# Fitting a nanobody to a DUF3718 domain-containing protein

A surface that mixes basic side chains, tyrosine rings and exposed strand backbone asks a binder to balance charge, nonpolar packing and hydrogen bonding within a small area. The DUF3718 domain-containing protein of Pseudoalteromonas presents such a site to a nanobody. Every structure and outcome here is a computational prediction, and nothing has been measured.

Target sequence: MKVLSFMFVLFLCFNADASGTVKTKIKSLWVNDLGADVVYLEPETPFQSVCNSNGSKYFIIHLDRKNMSEVYSMALAAYMSDMEVNVGGKNECSGTNEVLRYMYLKR

Starting nanobody: EVKLVESGGGLVQPGGSLRLSCAASGSLSSFIRVGWYRQTPGKQRDLVADILLDNDENYGDSVKGRFTISRDNTKNTVYLQMNSLKPEDTAVYYCYGLDEDNDQYWGQGTQVTVSS

In silico complex, binder last:
């Protein structure tokens, strides 16, 4: 309808973040002994993901991939120091969670 | 503020090729991640391809092997070479950049139409 189309033409609501991309503090980190060699990273800030239309709860760090043990160390340090991390996903899914591609810290 | 401007969109036949360009008004090297997303009506923007500072490339599953991303920091330009185009590649293609502060930049979009 004209009113609905007119409201969406404003574009203010939906030129937001790329999927799988977030700047956030880390809410939780978990590891378990079942399945793949992974760490579940839960951001405090919700993020959009191709892996779940309602948003994903976790990024998945695959510890057997290049430099991912180092990323896990960075995540733990950021968690303990209450520091924000910048996280990007690989556009790859593990269930409804997105596989982590990179992390960086910046003051 | 850095601005991203796409060019090279248009109408092309199935099996054809097209090259998109994205010019940055500032230094492209200020982005940690640059690339392309596309959107069809009624759907979310999907990753097509992107490239990090260290030249690590990532592609959407539907375009792997057919599309190639590249960048030229001296020309402040990102390119998307699209080969073996299919009707399902029809979309608006948006240039995208992410800086060190996690601020996101989007171009205005360029239409690509693959049709007989």
């Amino acid at each position: 309808m004209k009113v609905l189309s007119f409201m969406f033409v404003l574009f203010l609501c939906f030129n937001a973040d790329a999927s799988g991309t977030v700047k956030t503090k880390i809410k939780s980190l978990w590891v378990n002994d079942l399945g793949a060699d992974v760490v579940y990273l839960e951001p405090e800030t919700p993020f959009q993901s191709v892996c779940n239309s309602n948003g994903s709860k976790y990024f998945i760090i695959h510890l057997d991939r290049k430099n991912m043990s180092e990323v896990y160390s960075m995540a733990l340090a950021a968690y303990m120091s209450d520091m924000e991390v910048n996280v990007g996903g690989k556009n790859e899914c593990s269930g409804t969670n997105e596989v982590l591609r990179y992390m960086y810290l910046k003051r | 503020e850095v601005k991203l401007v796409e060019s090279g969109g248009g109408l092309v036949q199935p099996g054809g090729s097209l090259r998109l360009s994205c010019a940055a008004s500032g230094s492209l090297s200020s982005f940690i991640r640059v690339g392309w997303y596309r959107q069809t009506p009624g759907k979310q923007r999907d990753l097509v391809a992107d490239i990090l500072l260290d030249n690590d490339e990532n592609y959407g599953d539907s375009v792997k092997g057919r599309f190639t991303i590249s960048r030229d920091n001296t020309k402040n330009t990102v390119y998307l070479q699209m080969n073996s185009l299919k009707p399902e590649d029809t979309a608006v293609y948006y240039c995208y950049g992410l800086d060190e502060d996690n601020d996101q930049y989007w171009g205005q979009g360029t239409q690509v139409t693959v049709s007989s």

Residues are numbered sequentially along each chain, without an antibody scheme. The binder's CDR1 loop meets target Thr21, Tyr102 and Tyr104. CDR2 surrounds target Arg101, with binder Asp50 and Asp56 forming salt bridges to it. CDR3 spans target Ala18, Lys23 and Lys106, while the framework touches target Ala16, Ala18 and Asn91. Each mutant is made from the running best, initially this design, and compared with it.

## The charged contacts at target Arg101 and Lys106

From what the model says, combining Arg33Tyr, Glu100Tyr and Asn102Asp likely diminishes binding. Binder position 33 loses its hydrogen bond to target Thr21, and position 100 loses its salt bridge to target Lys106 and backbone hydrogen bond to Tyr104. Binder residue 102 leaves target Lys23 and Asn86 for Lys106. The whole nanobody shifts, and no single substitution can be blamed.

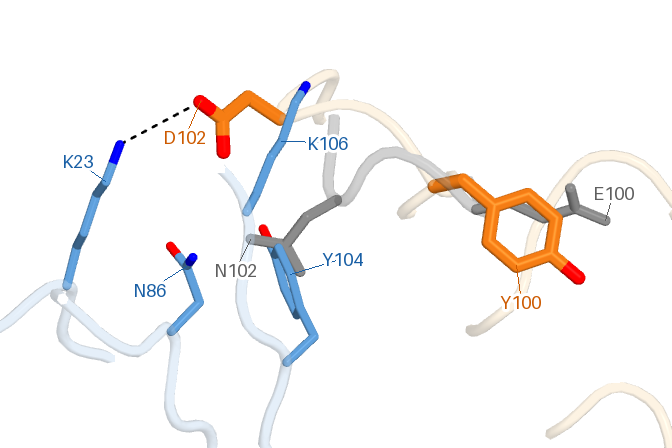
Asn102Asp and Glu100Tyr near target Lys23, Asn86, Tyr104 and Lys106, with the old binder laid onto the new pose (old side chains gray, new orange, target blue). The close-ups each come from a single predicted structure, whose polar contacts are dashed; the text goes by what most predictions agree on, which may be fewer bonds.

The Leu52Trp, Glu57Tyr and Glu100Gln mutant, modelled with the target, is seemingly a far weaker binder. It cannot be placed reliably, so its contacts are unknown. Tryptophan may crowd the space binder Leu52 occupies against target Arg101 and Tyr102, and glutamine lacks the charge that pairs with target Lys106.

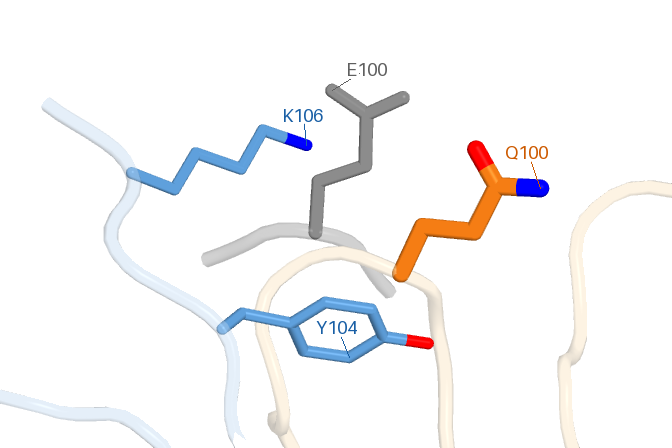
Glu100Gln with target Tyr104 and Lys106.

Once Arg33Val, Glu57Thr and Asn58Asp are in the sequence, predicted affinity is lower. Binder Val33 still meets target Tyr102, but its side chain cannot hydrogen-bond to Thr21. Binder Asp58 loses the hydrogen bond to the target Lys90 backbone, plausibly because a carboxylate lacks the amide's donor. Position 57 stays peripheral.

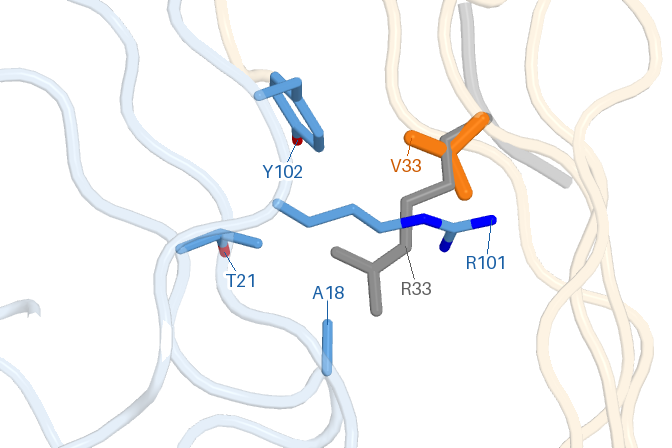
Arg33Val with target Ala18, Thr21, Arg101 and Tyr102.

According to the model, Asp99Asn likely has little effect on binding. Both residues hydrogen-bond to target Tyr104 through backbone, an interaction that apparently does not need the charge. The starting design remains the running best.

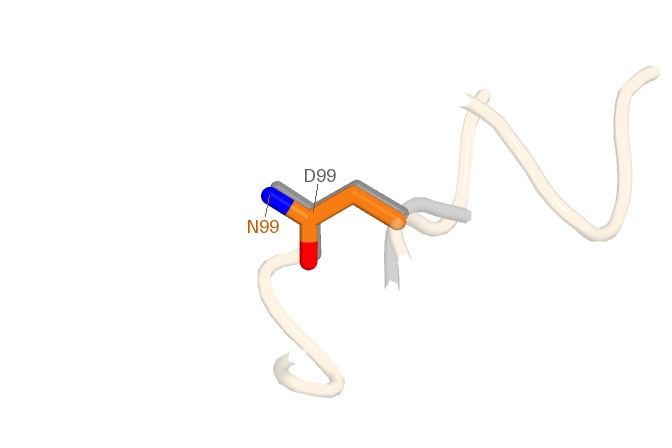
Asp99Asn, with no target residue near enough to draw.

The modelled Glu100Asp mutant appears to bind more strongly and becomes the running best. Aspartate keeps the salt bridge and packing with target Lys106 and the backbone hydrogen bond to Tyr104, while binder Arg33 loses its packing against target Tyr102. The contacts do not explain the gain, although a shorter side chain may give up less freedom on forming the same ion pair.

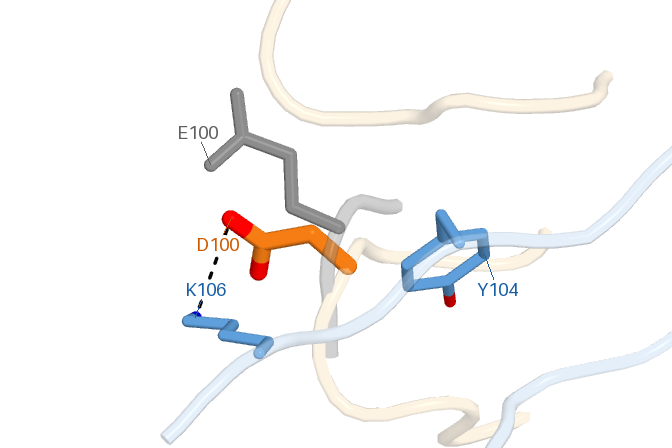
Glu100Asp with target Tyr104 and Lys106.

## The surface from target Ala18 to Tyr102

With Leu52Ile, Tyr96Phe and Leu98Gln in place, expected affinity is far lower. Binder positions 52 and 96 keep their partners. Gln98 trades leucine's packing against target Thr21 for a hydrogen bond to target Tyr102, which in turn loses its contact with binder Ile32 and a hydrogen bond that Arg33 makes in the running best. A new hydrogen bond has to be weighed against what disappears around it.

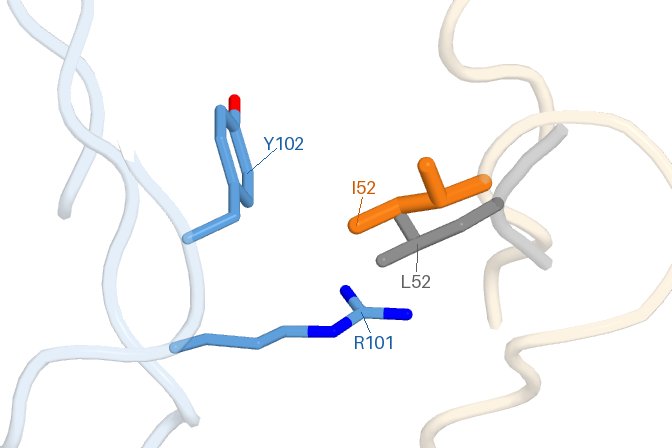
Leu52Ile with target Arg101 and Tyr102.

The model suggests that Leu52Glu greatly diminishes binding. An acid beside target Arg101 might look attractive, but no dependable complex emerges. Binder Asp50 and Asp56 already pair with that arginine, so glutamate probably crowds negative charges together while removing leucine's nonpolar contact with target Arg101 and Tyr102.

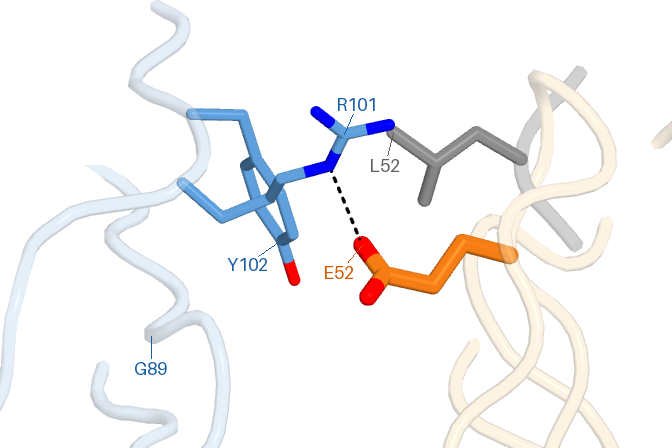
Leu52Glu with target Gly89, Arg101 and Tyr102.

Modelled in the complex, the Tyr96Trp mutant seems a weaker binder. The larger ring rests against target Ala18 as tyrosine does, and binder Arg33 and Gln104 gain packing against target Tyr102 and Ala18, respectively. These contacts leave the decline unexplained.

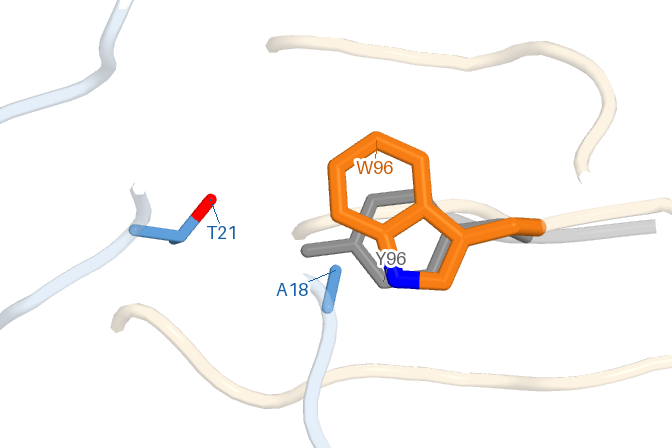
Tyr96Trp with target Ala18 and Thr21.

Once Ile32Phe, Asn58Gln and Leu98His are introduced, computed affinity falls. Binder Phe32 retains target Tyr102 and Tyr104, while Gln58 lies against target Lys90 and Arg101 without asparagine's hydrogen bond. Binder His98 behaves like Gln98, leaving target Thr21 and bonding to target Tyr102 as binder Arg33 loses its own bond there. The repetition suggests that polar residues at 98 compete with Arg33, though neither is tested alone.

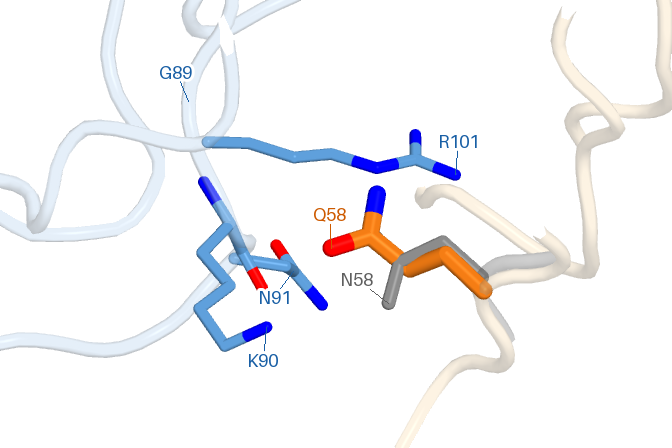
Asn58Gln with target Gly89, Lys90, Asn91 and Arg101.

From what the model says, Tyr96Ile likely weakens binding. Isoleucine only grazes target Ala18, and binder Trp106 also loses its packing there. A new salt bridge from binder Asp101 to target Lys23 evidently does not compensate. Since tryptophan also fares worse, position 96 may prefer a ring of about tyrosine's size.

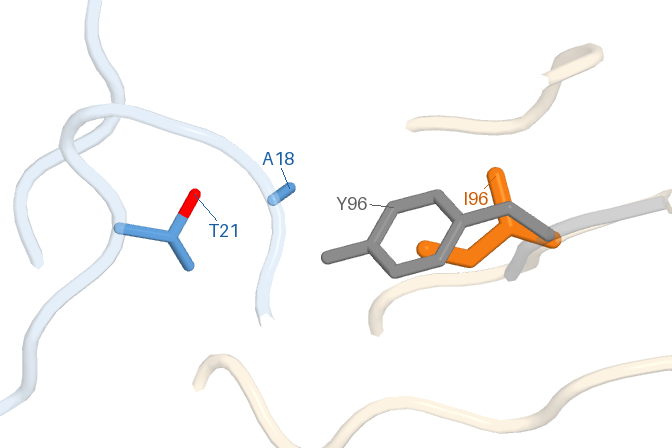
Tyr96Ile with target Ala18 and Thr21.

## Around target Lys90, Arg101 and Thr21

The Asn58Leu mutant, modelled with the target, is seemingly a stronger binder, and Leu58 joins Asp100 in the running best. Leucine gives up the hydrogen bond to the target Lys90 backbone and lies against both Lys90 and Arg101. Lysine and arginine carry their charges on long hydrocarbon stems, which plausibly suit a nonpolar neighbour better than a polar one.

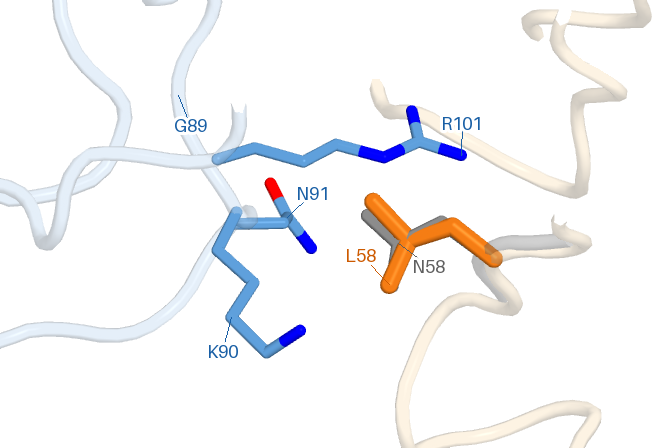
Asn58Leu with target Gly89, Lys90, Asn91 and Arg101.

With Asp50Gln, Leu52Trp and Asp101Lys in the sequence, predicted affinity is far lower. The model finds no trustworthy arrangement of the chains. The substitutions remove acids that pair with target Arg101 and Lys106, put a like charge near the latter and enlarge binder position 52, and any of these could contribute.

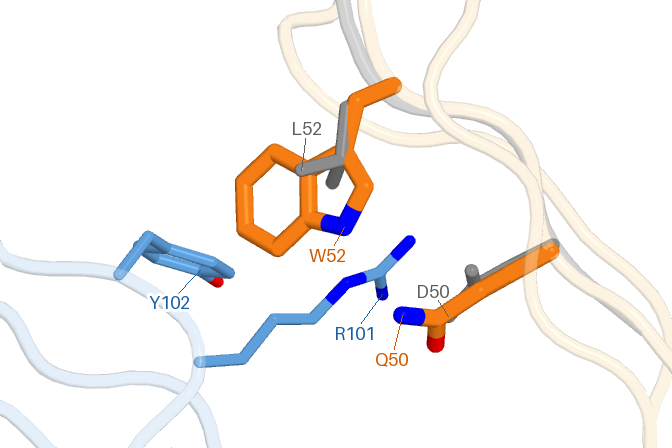
Leu52Trp and Asp50Gln with target Arg101 and Tyr102, the mutant laid onto the earlier design's pose.

By the model's account, Leu98Ile likely reduces binding. Isoleucine still touches target Thr21, but binder Arg33 loses its hydrogen bond to target Tyr102, and binder Tyr96 leaves target Ala18. New hydrogen bonds to the target backbone at Ser19 and Val22 do not offset the change. Branching nearer the main chain may disturb the neighbouring residues.

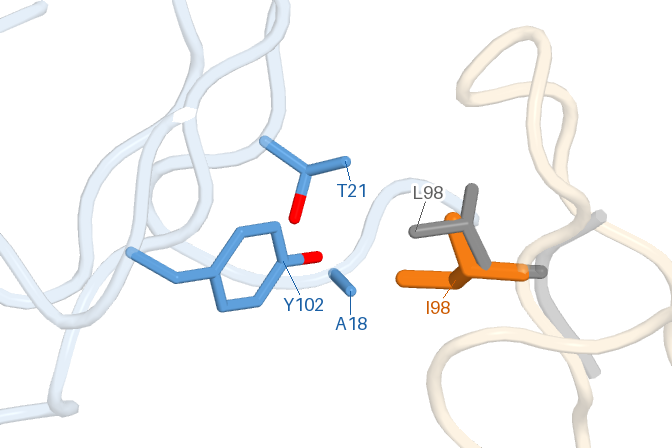
Leu98Ile with target Ala18, Thr21 and Tyr102.

## The strands around target Tyr102

The modelled Leu28Ile, Leu53Ile and Asn102Tyr mutant appears to be a stronger binder, and all three substitutions enter the running best. Binder Asn102 touches target Lys23 and makes a backbone hydrogen bond to Tyr104. The tyrosine replacing it spreads over target Thr21, Val22, Lys23, Asn86, Val87, Tyr102 and Tyr104, hydrogen-bonding to target Tyr102 and the Val87 backbone.

Nearby, binder Asp100 and Asp101 gain backbone hydrogen bonds to target Lys106 and Lys23, respectively, while binder Asp99 loses its bond to target Tyr104. Positions 28 and 53 make no lasting target contact before or after, so the tyrosine is the likeliest contributor, though this mutant does not isolate it.

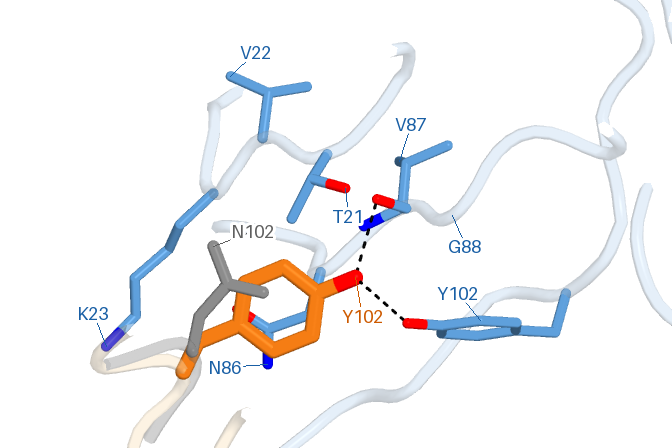
Asn102Tyr with target Thr21, Val22, Lys23, Asn86, Val87 and Tyr102.

Once Leu52Val is present, expected affinity is lower. Valine still reaches target Arg101 and Tyr102, but binder Ile32 loses contact with that tyrosine. The shorter side chain probably fills this space less well.

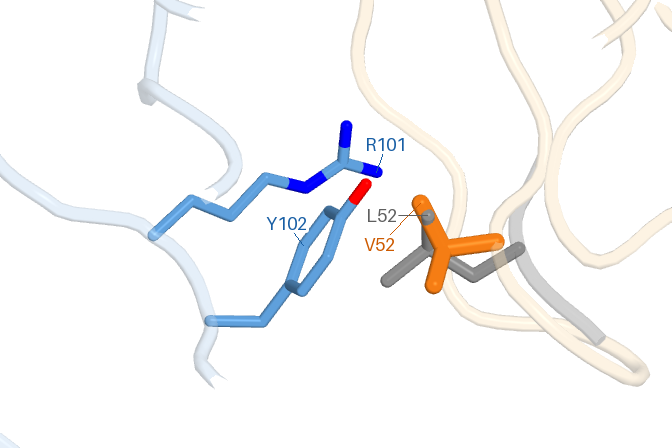
Leu52Val with target Arg101 and Tyr102.

The model indicates that Leu52Ile, Glu57Tyr and Tyr102Phe together likely diminish binding sharply. Without the hydroxyl, binder residue 102 loses its hydrogen bonds and retains only target Lys23, Asn86 and Tyr104, which suggests that this group anchors the ring. Binder Ile52 keeps its partners and Tyr57 stays marginal, but Ile32 again parts from target Tyr102, so the cost may be shared.

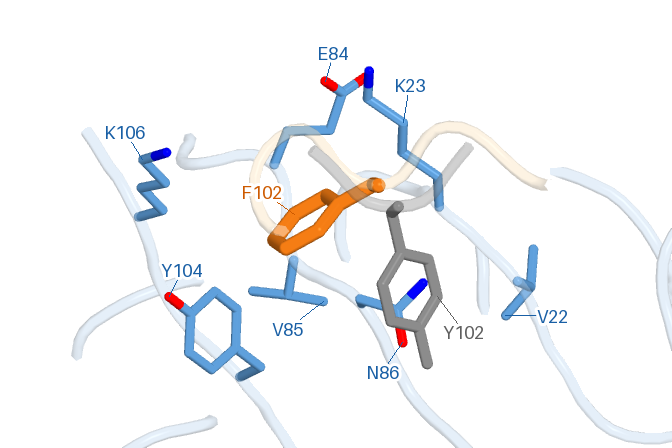
Binder Tyr102Phe with target Val22, Lys23, Asn86, Tyr104 and Lys106.

The Arg33Phe mutant, as modelled, is seemingly a far weaker binder. Binder Arg33 sits near the like charge of target Arg101, yet it hydrogen-bonds to target Thr21 and Tyr102. A phenyl ring cannot make those bonds, and the mutant's placement is uncertain. Together with the tyrosine and valine mutants, this suggests that the bonds outweigh the repulsion.

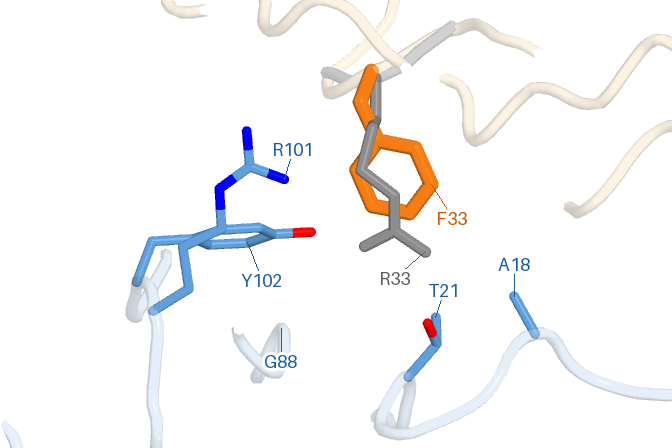
Arg33Phe with target Thr21, Arg101 and Tyr102, the mutant laid onto the earlier design's pose.

With Leu52Phe in the sequence, computed affinity drops. The ring meets target Tyr102 but loses leucine's contact with Arg101. Binder Asp56 loses its backbone hydrogen bond to target Arg101, and binder Arg33 its bond to target Tyr102. Shape thus seems to matter here alongside hydrophobicity.

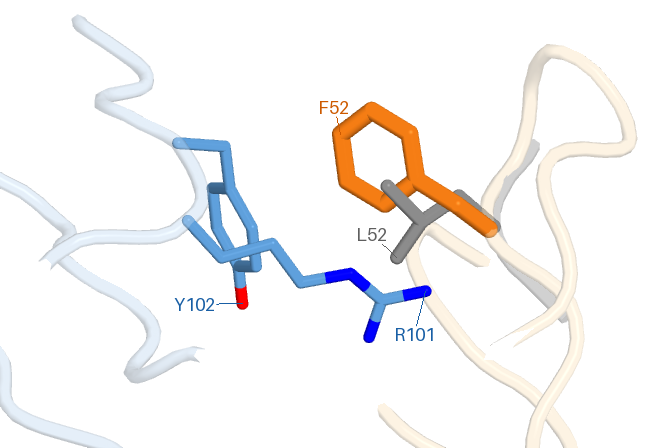
Leu52Phe with target Arg101 and Tyr102.

## The interface as a whole

The best design carries Leu28Ile, Leu53Ile, Asn58Leu, Glu100Asp and Asn102Tyr, and is predicted to bind far better than the starting nanobody.

Final sequence: EVKLVESGGGLVQPGGSLRLSCAASGSISSFIRVGWYRQTPGKQRDLVADILIDNDELYGDSVKGRFTISRDNTKNTVYLQMNSLKPEDTAVYYCYGLDDDYDQYWGQGTQVTVSS

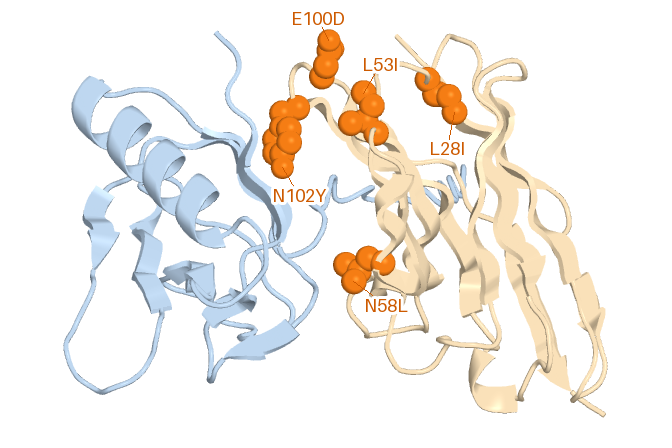
The final complex, with the target pale blue, the binder pale orange and side chains that differ from the start as orange spheres.

The predictions favor acids facing the target's basic residues: binder Asp50 and Asp56 at target Arg101, and binder Asp100 and Asp101 at target Lys106. They favor leucine at binder position 52 against target Arg101 and Tyr102, at 58 against target Lys90 and Arg101, and at 98 against target Thr21. Binder Ile32 covers the target's tyrosines, while binder Tyr37, Tyr96 and Trp106 gather around target Ala18. On the strands, the preferred design uses long or broad side chains that can hydrogen-bond, namely binder Arg33 and Tyr102.

The predictions weigh against replacing binder Arg33, changing the size, branching or charge of Leu52, and exchanging Tyr96 for tryptophan or isoleucine. Even isoleucine is a poorer choice at 98. On the less certain evidence of combined substitutions, they also discourage polar residues at 98, removing the interface acids and losing the hydroxyl of binder Tyr102.